# Fitting a two-helix minibinder to GroES

The site on the co-chaperonin GroES from Streptococcus mutans serotype c poses a mixed chemical problem. Its short strands and loops scatter valines and leucines among serines, acidic side chains and exposed backbone. A binder has to cover the nonpolar patches while finding partners for the polar groups between them.

Target sequence: MLKPLGDRVVVQLKEEKEQTVGGFVLAGASQEKTKKAQVVAVGEGVRTLTGELVASSLVQGDTILIENHVGTPVKDDGKDCLIIREADVLAVVND

Starting binder, 65 residues: SYELYMEIRRLIEHLRNVMRQIERVREEIRRAEGEERRRLEERLRRLERIAERTMRILIRAMRNQ

Folding the sequences together gives this model.
């Protein structure tokens, strides 16, 4: 299991249901600019020049929204994940 | 110094991000009840603590510039 450093976050993309009309995939779905991901692991935070720790606003298990092209693909325990920065998070999605 | 300038920028960005989350959680609390509301209120308290601490650190950093 990867342990992200600093303000980095390991996320796993959530599967999105394909939109169908009459039994075929809706062609316009590729226009989505954002995607959902689940937080797998969160860095401890960033330490300031004075040594103070600024904690991440995220917690493991959060569902978040990010832009489609952000993040660095990696494998974690055989699963496809992304490494992002906390600032890449557009929103936290509540259930 | 450049290092302090970059830290101030990073703190401002972090505070902005946390404040956006606070705004969203407050909105969702207005529609939530029961266990969901309690969970959201707990998250709000955590976010508010982070924002307060970040603001304090930011103010100190700006005074040292």

All structures and binding changes here are computational predictions, not experimental observations. Each step mutates the template, meaning the best design so far, and is compared with it.

## The central loop and its flanks

Introduced into the binder's first helix, H14K is a predicted improvement for binding. His14 rests against the target's Val54 and hydrogen-bonds to the Ala55 backbone. Lys14 gives up the Val54 contact but keeps the hydrogen bond and forms a salt bridge with the target's Glu86, probably because it is longer and more reliably charged. Elsewhere, binder Asn17 bonds to the target's Val89 backbone and binder Ile57 meets target Thr48. This variant becomes the template.

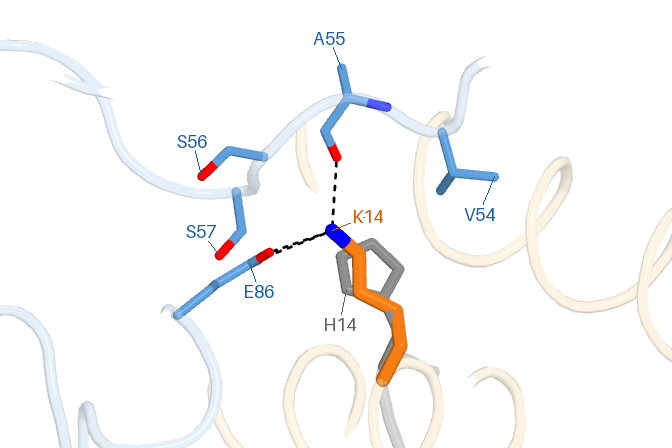
H14K, with the old side chain in gray, the new one in orange, and target residues including Val54, Ala55 and Glu86 in blue. Throughout, dashed lines are the polar contacts of just the one model drawn; some don't hold up in repeat predictions, and the text doesn't count them.

The interaction made by the R46F variant loses predicted strength against the template. From the second helix, Arg46 donates hydrogen bonds to the backbone of the target's Ser56 and Ser57. Phenylalanine lies against Ser57 and Val59 but has no side-chain donor, and the Ile57 contact with Thr48 also goes. Nonpolar contact seems a poor trade for those bonds, so Arg46 stays.

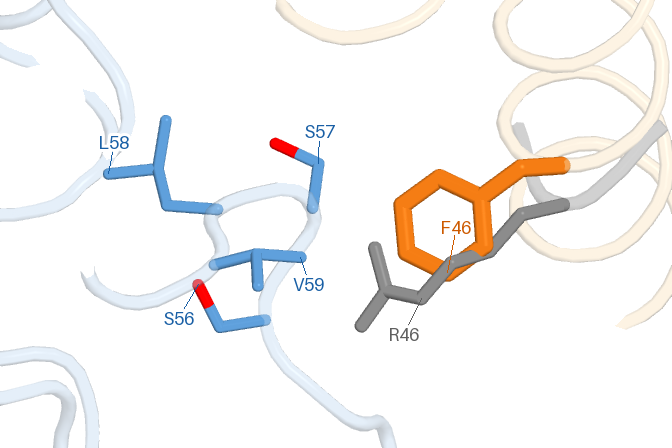
R46F beside the target loop from Ser56 to Val59.

Once R60N is made, late in the second helix, the modelled interaction is about as strong as before. Arg60 pairs with the target's Glu52, whereas the shorter, neutral asparagine finds no lasting partner. This salt bridge appears to contribute little, perhaps because water competes for it. The template is unchanged.

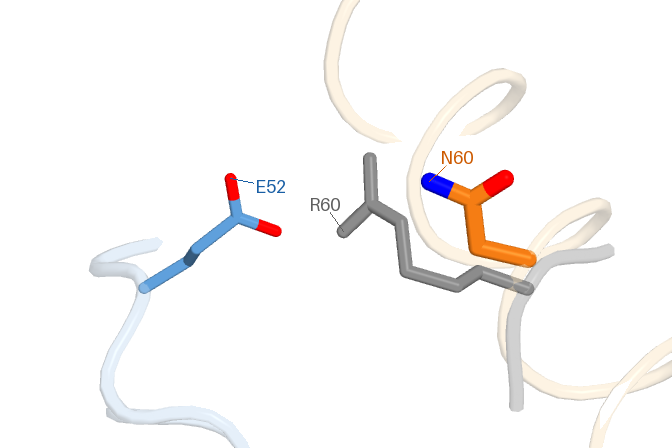
R60N near the target's Glu52.

## The two ends of the site

Calculations indicate that L4R and E52R, made together in the binder, disfavor complex formation. Leu4, early in the first helix, sits against the target's Leu49, which Arg4 only grazes. Binder position 52, in the second helix, has no consistent contact with either side chain. Losing the leucine pairing is a plausible cause, though this step cannot separate the mutations. Neither is kept.

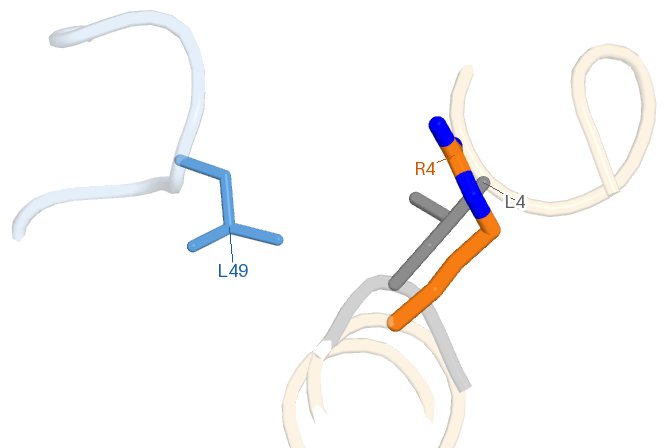
L4R beside the target's Leu49.

The binder is next altered by E28Q, and its predicted grip stays much as it was. Late in the first helix, Glu28 hydrogen-bonds to the target's Asn94. Glutamine does the same while also nestling against it. An amide partner can accept either side chain, so the charge seems dispensable. The template keeps Glu28.

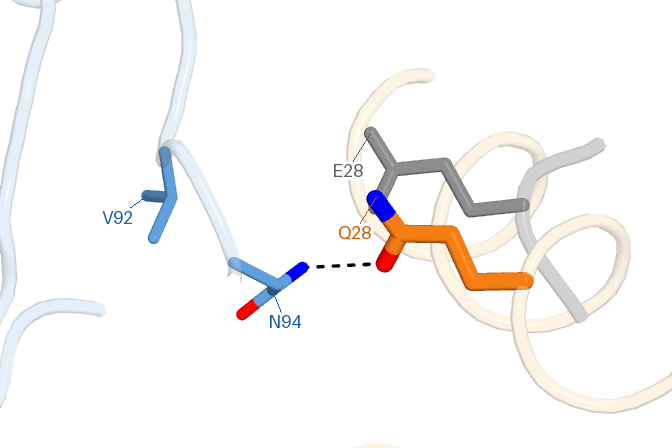
E28Q with the target's Val92 and Asn94.

Introduced into the first helix, E7R is a large setback for predicted binding. Glu7 lies against the target's Thr48 and Leu49 and hydrogen-bonds to the Leu49 backbone. With arginine, no reliable binding arrangement emerges, so its contacts cannot be read. A carboxylate can accept a bond from a backbone NH and an arginine side chain cannot, which may explain the loss. Glu7 stays.

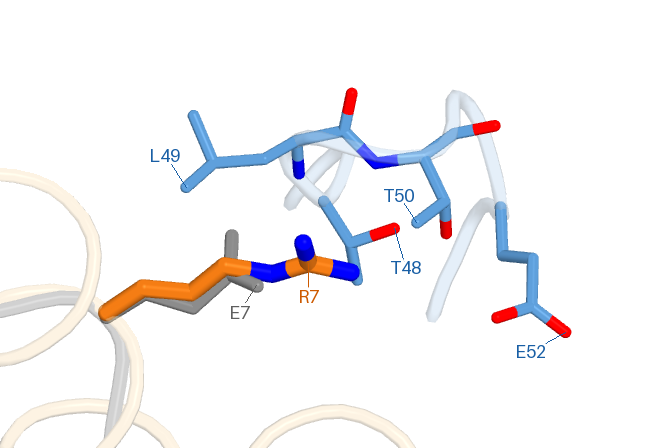
E7R, overlaid on the earlier design's pose, with the target's Thr48, Leu49, Thr50 and Glu52.

## Around the target's valines

The interaction made by the R10Y variant gains predicted strength over the template. Arg10, in the first helix, touches the target's Val46 in the starting design but no longer holds a steady contact in the template. Tyr10 settles against Val46, and binder Lys14 picks up target Val54. A ring probably covers this nonpolar patch better than a flexible, charged chain. Although binder Asn17 and Arg43 lose hydrogen bonds to the target's backbone, this variant becomes the template.

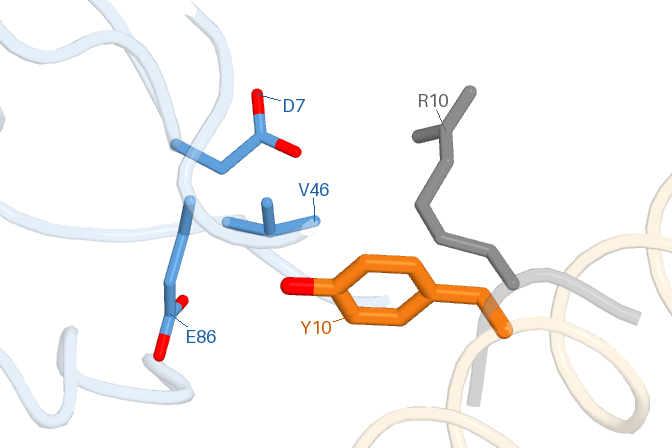
R10Y among the target's Asp7, Val46 and Glu86.

Once T54V is made in the second helix, predicted binding holds at about the template's level. Threonine and valine are similar in shape, and each only brushes the target's own Val54. Swapping a hydroxyl for a methyl apparently matters little at this distance, and the mutation is not kept.

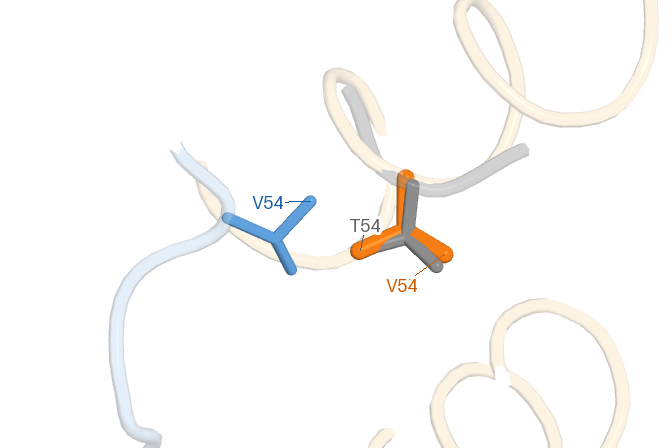
The binder's T54V near the target's Val54.

## The target's C-terminal tail and the periphery

Calculations indicate that I12T and E36R together favor complex formation. Position 12, in the first helix, has no stable target contact before or after. Glu36, early in the second helix, has none either, but Arg36 hydrogen-bonds to the target's Asn94 backbone and lies against Asp95. Replacing a negative charge near this acidic tail could help, although a contribution from Thr12 cannot be excluded. Both mutations enter the template.

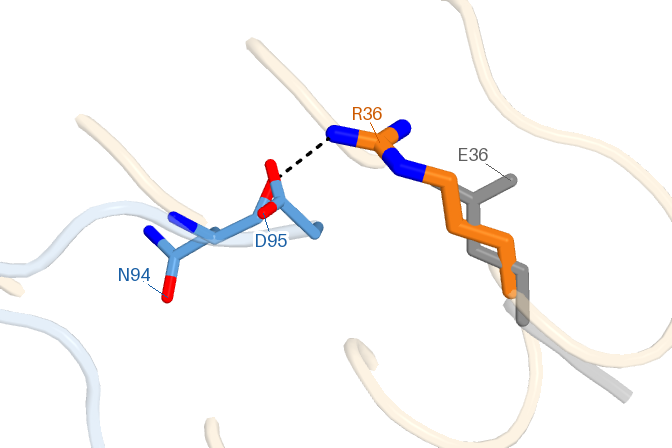
E36R beside the target's Asn94 and Asp95.

The binder is then altered by T54V and N64Q, and its modelled hold is essentially unchanged. Position 54 again only skims the target's Val54, while neither amide at position 64, at the end of the second helix, engages the target. Neither mutation is carried forward.

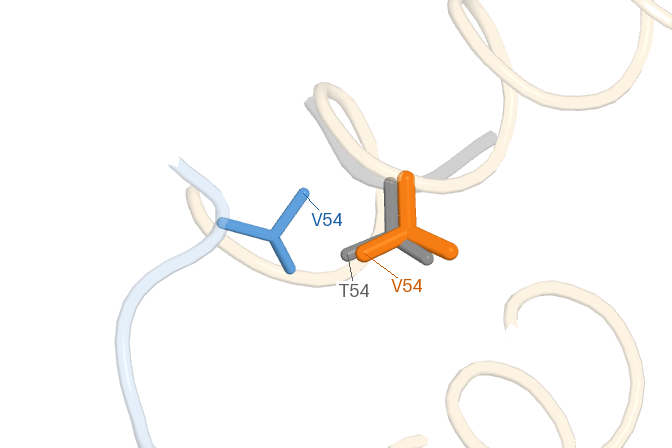
T54V, from the paired mutations, with the target's Val54.

Introduced alone, the binder mutation E52R is neutral for predicted binding. Neither glutamate nor arginine makes a lasting target contact here, and the template is retained. This points to L4R as the source of the earlier pair's loss, though the template has changed since then.

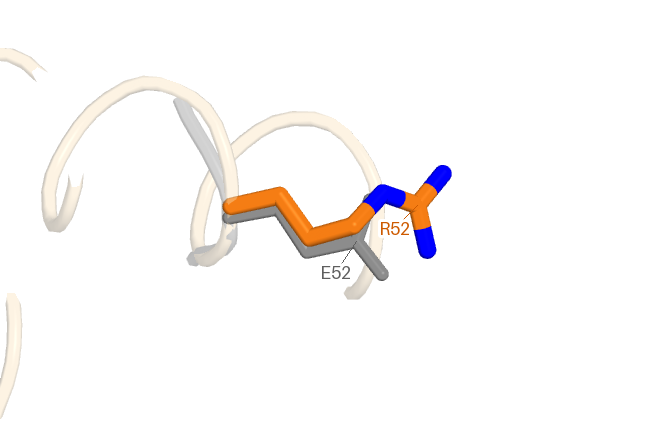
E52R in the binder, with no target residue close enough to be drawn.

## Side chains along the binding face

The interaction made by the Y10W variant roughly keeps the template's predicted strength. Tryptophan preserves tyrosine's contact with the target's Val46 and extends to Val54. The extra reach brings no clear benefit, suggesting that either ring covers enough of the patch. Tyr10 stays.

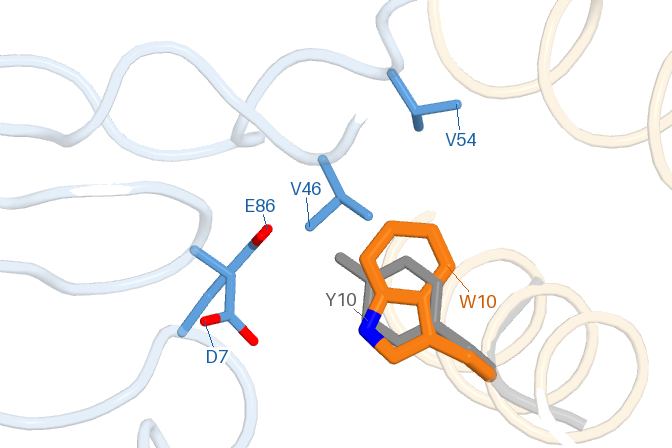
Y10W with the target's Asp7, Val46, Val54 and Glu86.

Once L4F and L40F are made, the predicted interaction is undermined. Phe4 hardly reaches the target's Leu49, where leucine fits closely. In the second helix, Phe40 keeps leucine's contact with target Asn94, but binder Glu28 loses its hydrogen bond to that residue. Either ring could be responsible, and both leucines stay. As with L4R, the loss accompanies a looser fit against Leu49.

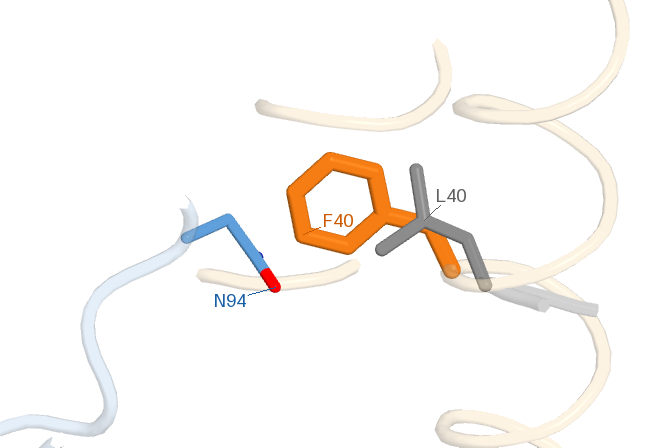
L40F beside the target's Asn94.

Calculations indicate that R46L disfavors complex formation. Leucine gives up arginine's hydrogen bonds to the target's Ser56 and Ser57 backbone and makes only glancing contact with Ser57 and Val59. New contacts elsewhere, binder Arg43 to target Asn94 and binder Ile50 to target Ser57, do not compensate. Together with R46F, this suggests that the loop needs a hydrogen-bond donor. Arg46 is retained.

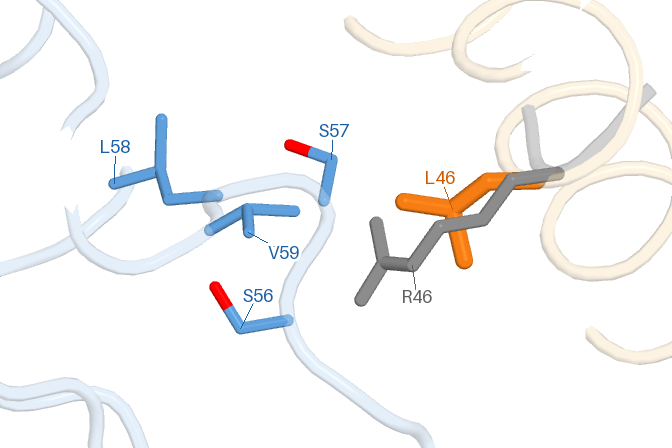
R46L beside the target's Ser56, Ser57, Leu58 and Val59.

The binder is altered by E7Y, and its predicted grip is greatly loosened. In place of Glu7's fit against the target's Thr48 and Leu49, the model finds no dependable arrangement of the complex. Tyrosine is neutral, so the E7R result is unlikely to reflect positive charge alone. Both replacements are bulkier and remove the carboxylate, and either feature could matter. The template stands.

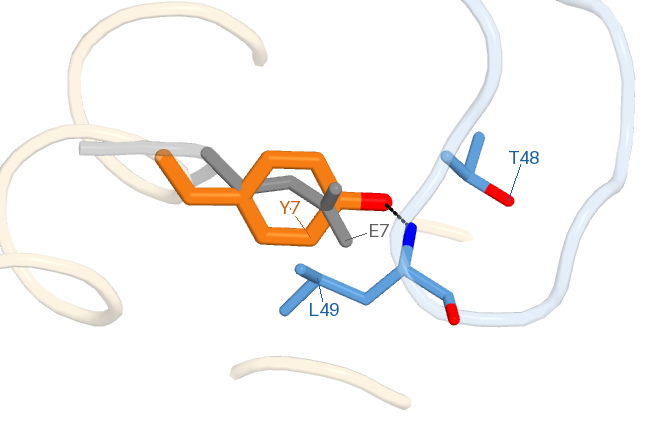
E7Y with the target's Thr48 and Leu49.

Introduced into the template, R36L is a neutral change for predicted binding. Leucine loses the hydrogen bond to the target's Asn94 backbone but still lies against Asp95. Neither that bond nor the positive charge therefore seems essential. If position 36 drove the earlier gain, removing glutamate or touching Asp95 is the likelier reason. Arg36 stays.

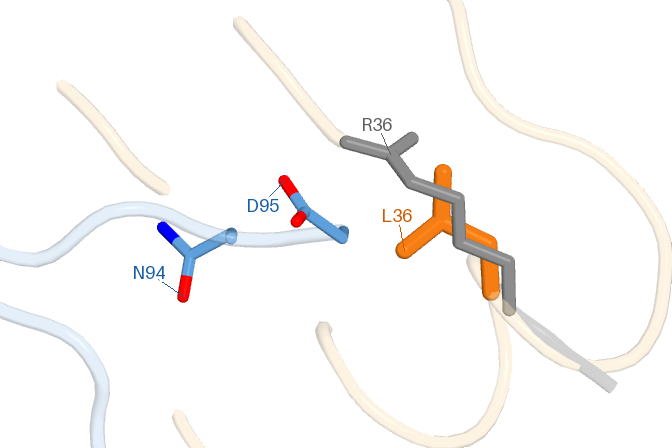
R36L beside the target's Asn94 and Asp95.

The interaction made by the E7R variant, now on the current template, again loses much of its predicted strength. Glu7's contacts with the target's Thr48 and Leu49 give way to no trustworthy pose. The mutations adopted in between do not appear to relieve the dependence on glutamate, which stays.

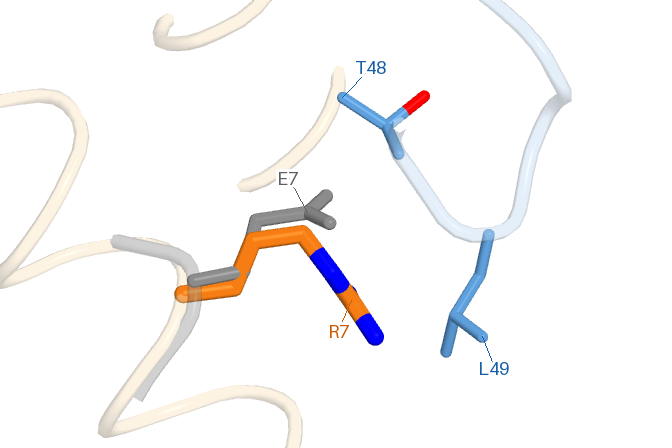
E7R with the target's Thr48 and Leu49.

## What the target asks of a binder

The best design carries R10Y, I12T, H14K and E36R. Its interface is confidently modelled, and it is predicted to bind far better than the starting design.

Final binder: SYELYMEIRYLTEKLRNVMRQIERVREEIRRAEGERRRRLEERLRRLERIAERTMRILIRAMRNQ

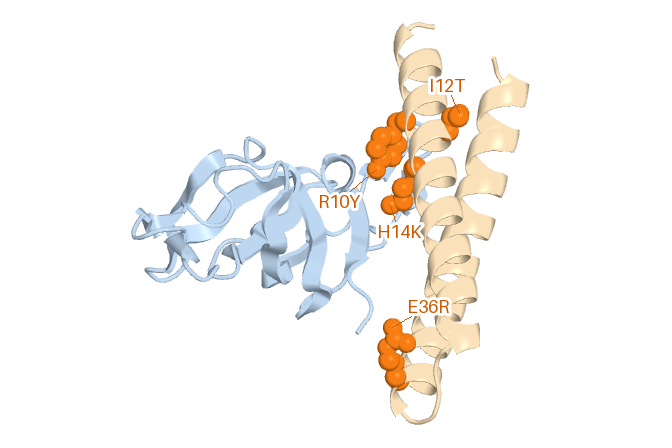
The final complex, with the target in pale blue, the binder in pale orange and side chains that differ from the start as orange spheres.

The predictions most strongly favor glutamate at binder position 7, against the target's Thr48 and the Leu49 backbone. They also favor arginine at 46 to bond with the Ser56 and Ser57 backbone, lysine at 14 to link Ala55 and Glu86, and an aromatic ring at 10 over Val46. Leucine at 4 appears to suit target Leu49, although that evidence comes from paired mutations.

There is more latitude at the target's tail, where binder position 28 accepts glutamate or glutamine and position 36 accepts arginine or leucine. The substitutions tried at binder positions 52, 54, 60 and 64 make little predicted difference. The predictions argue against arginine or tyrosine at 7, nonpolar side chains at 46, and phenylalanines at 4 and 40 together. Above all, they favor preserving the bonds from Glu7 and Arg46 to the target's backbone.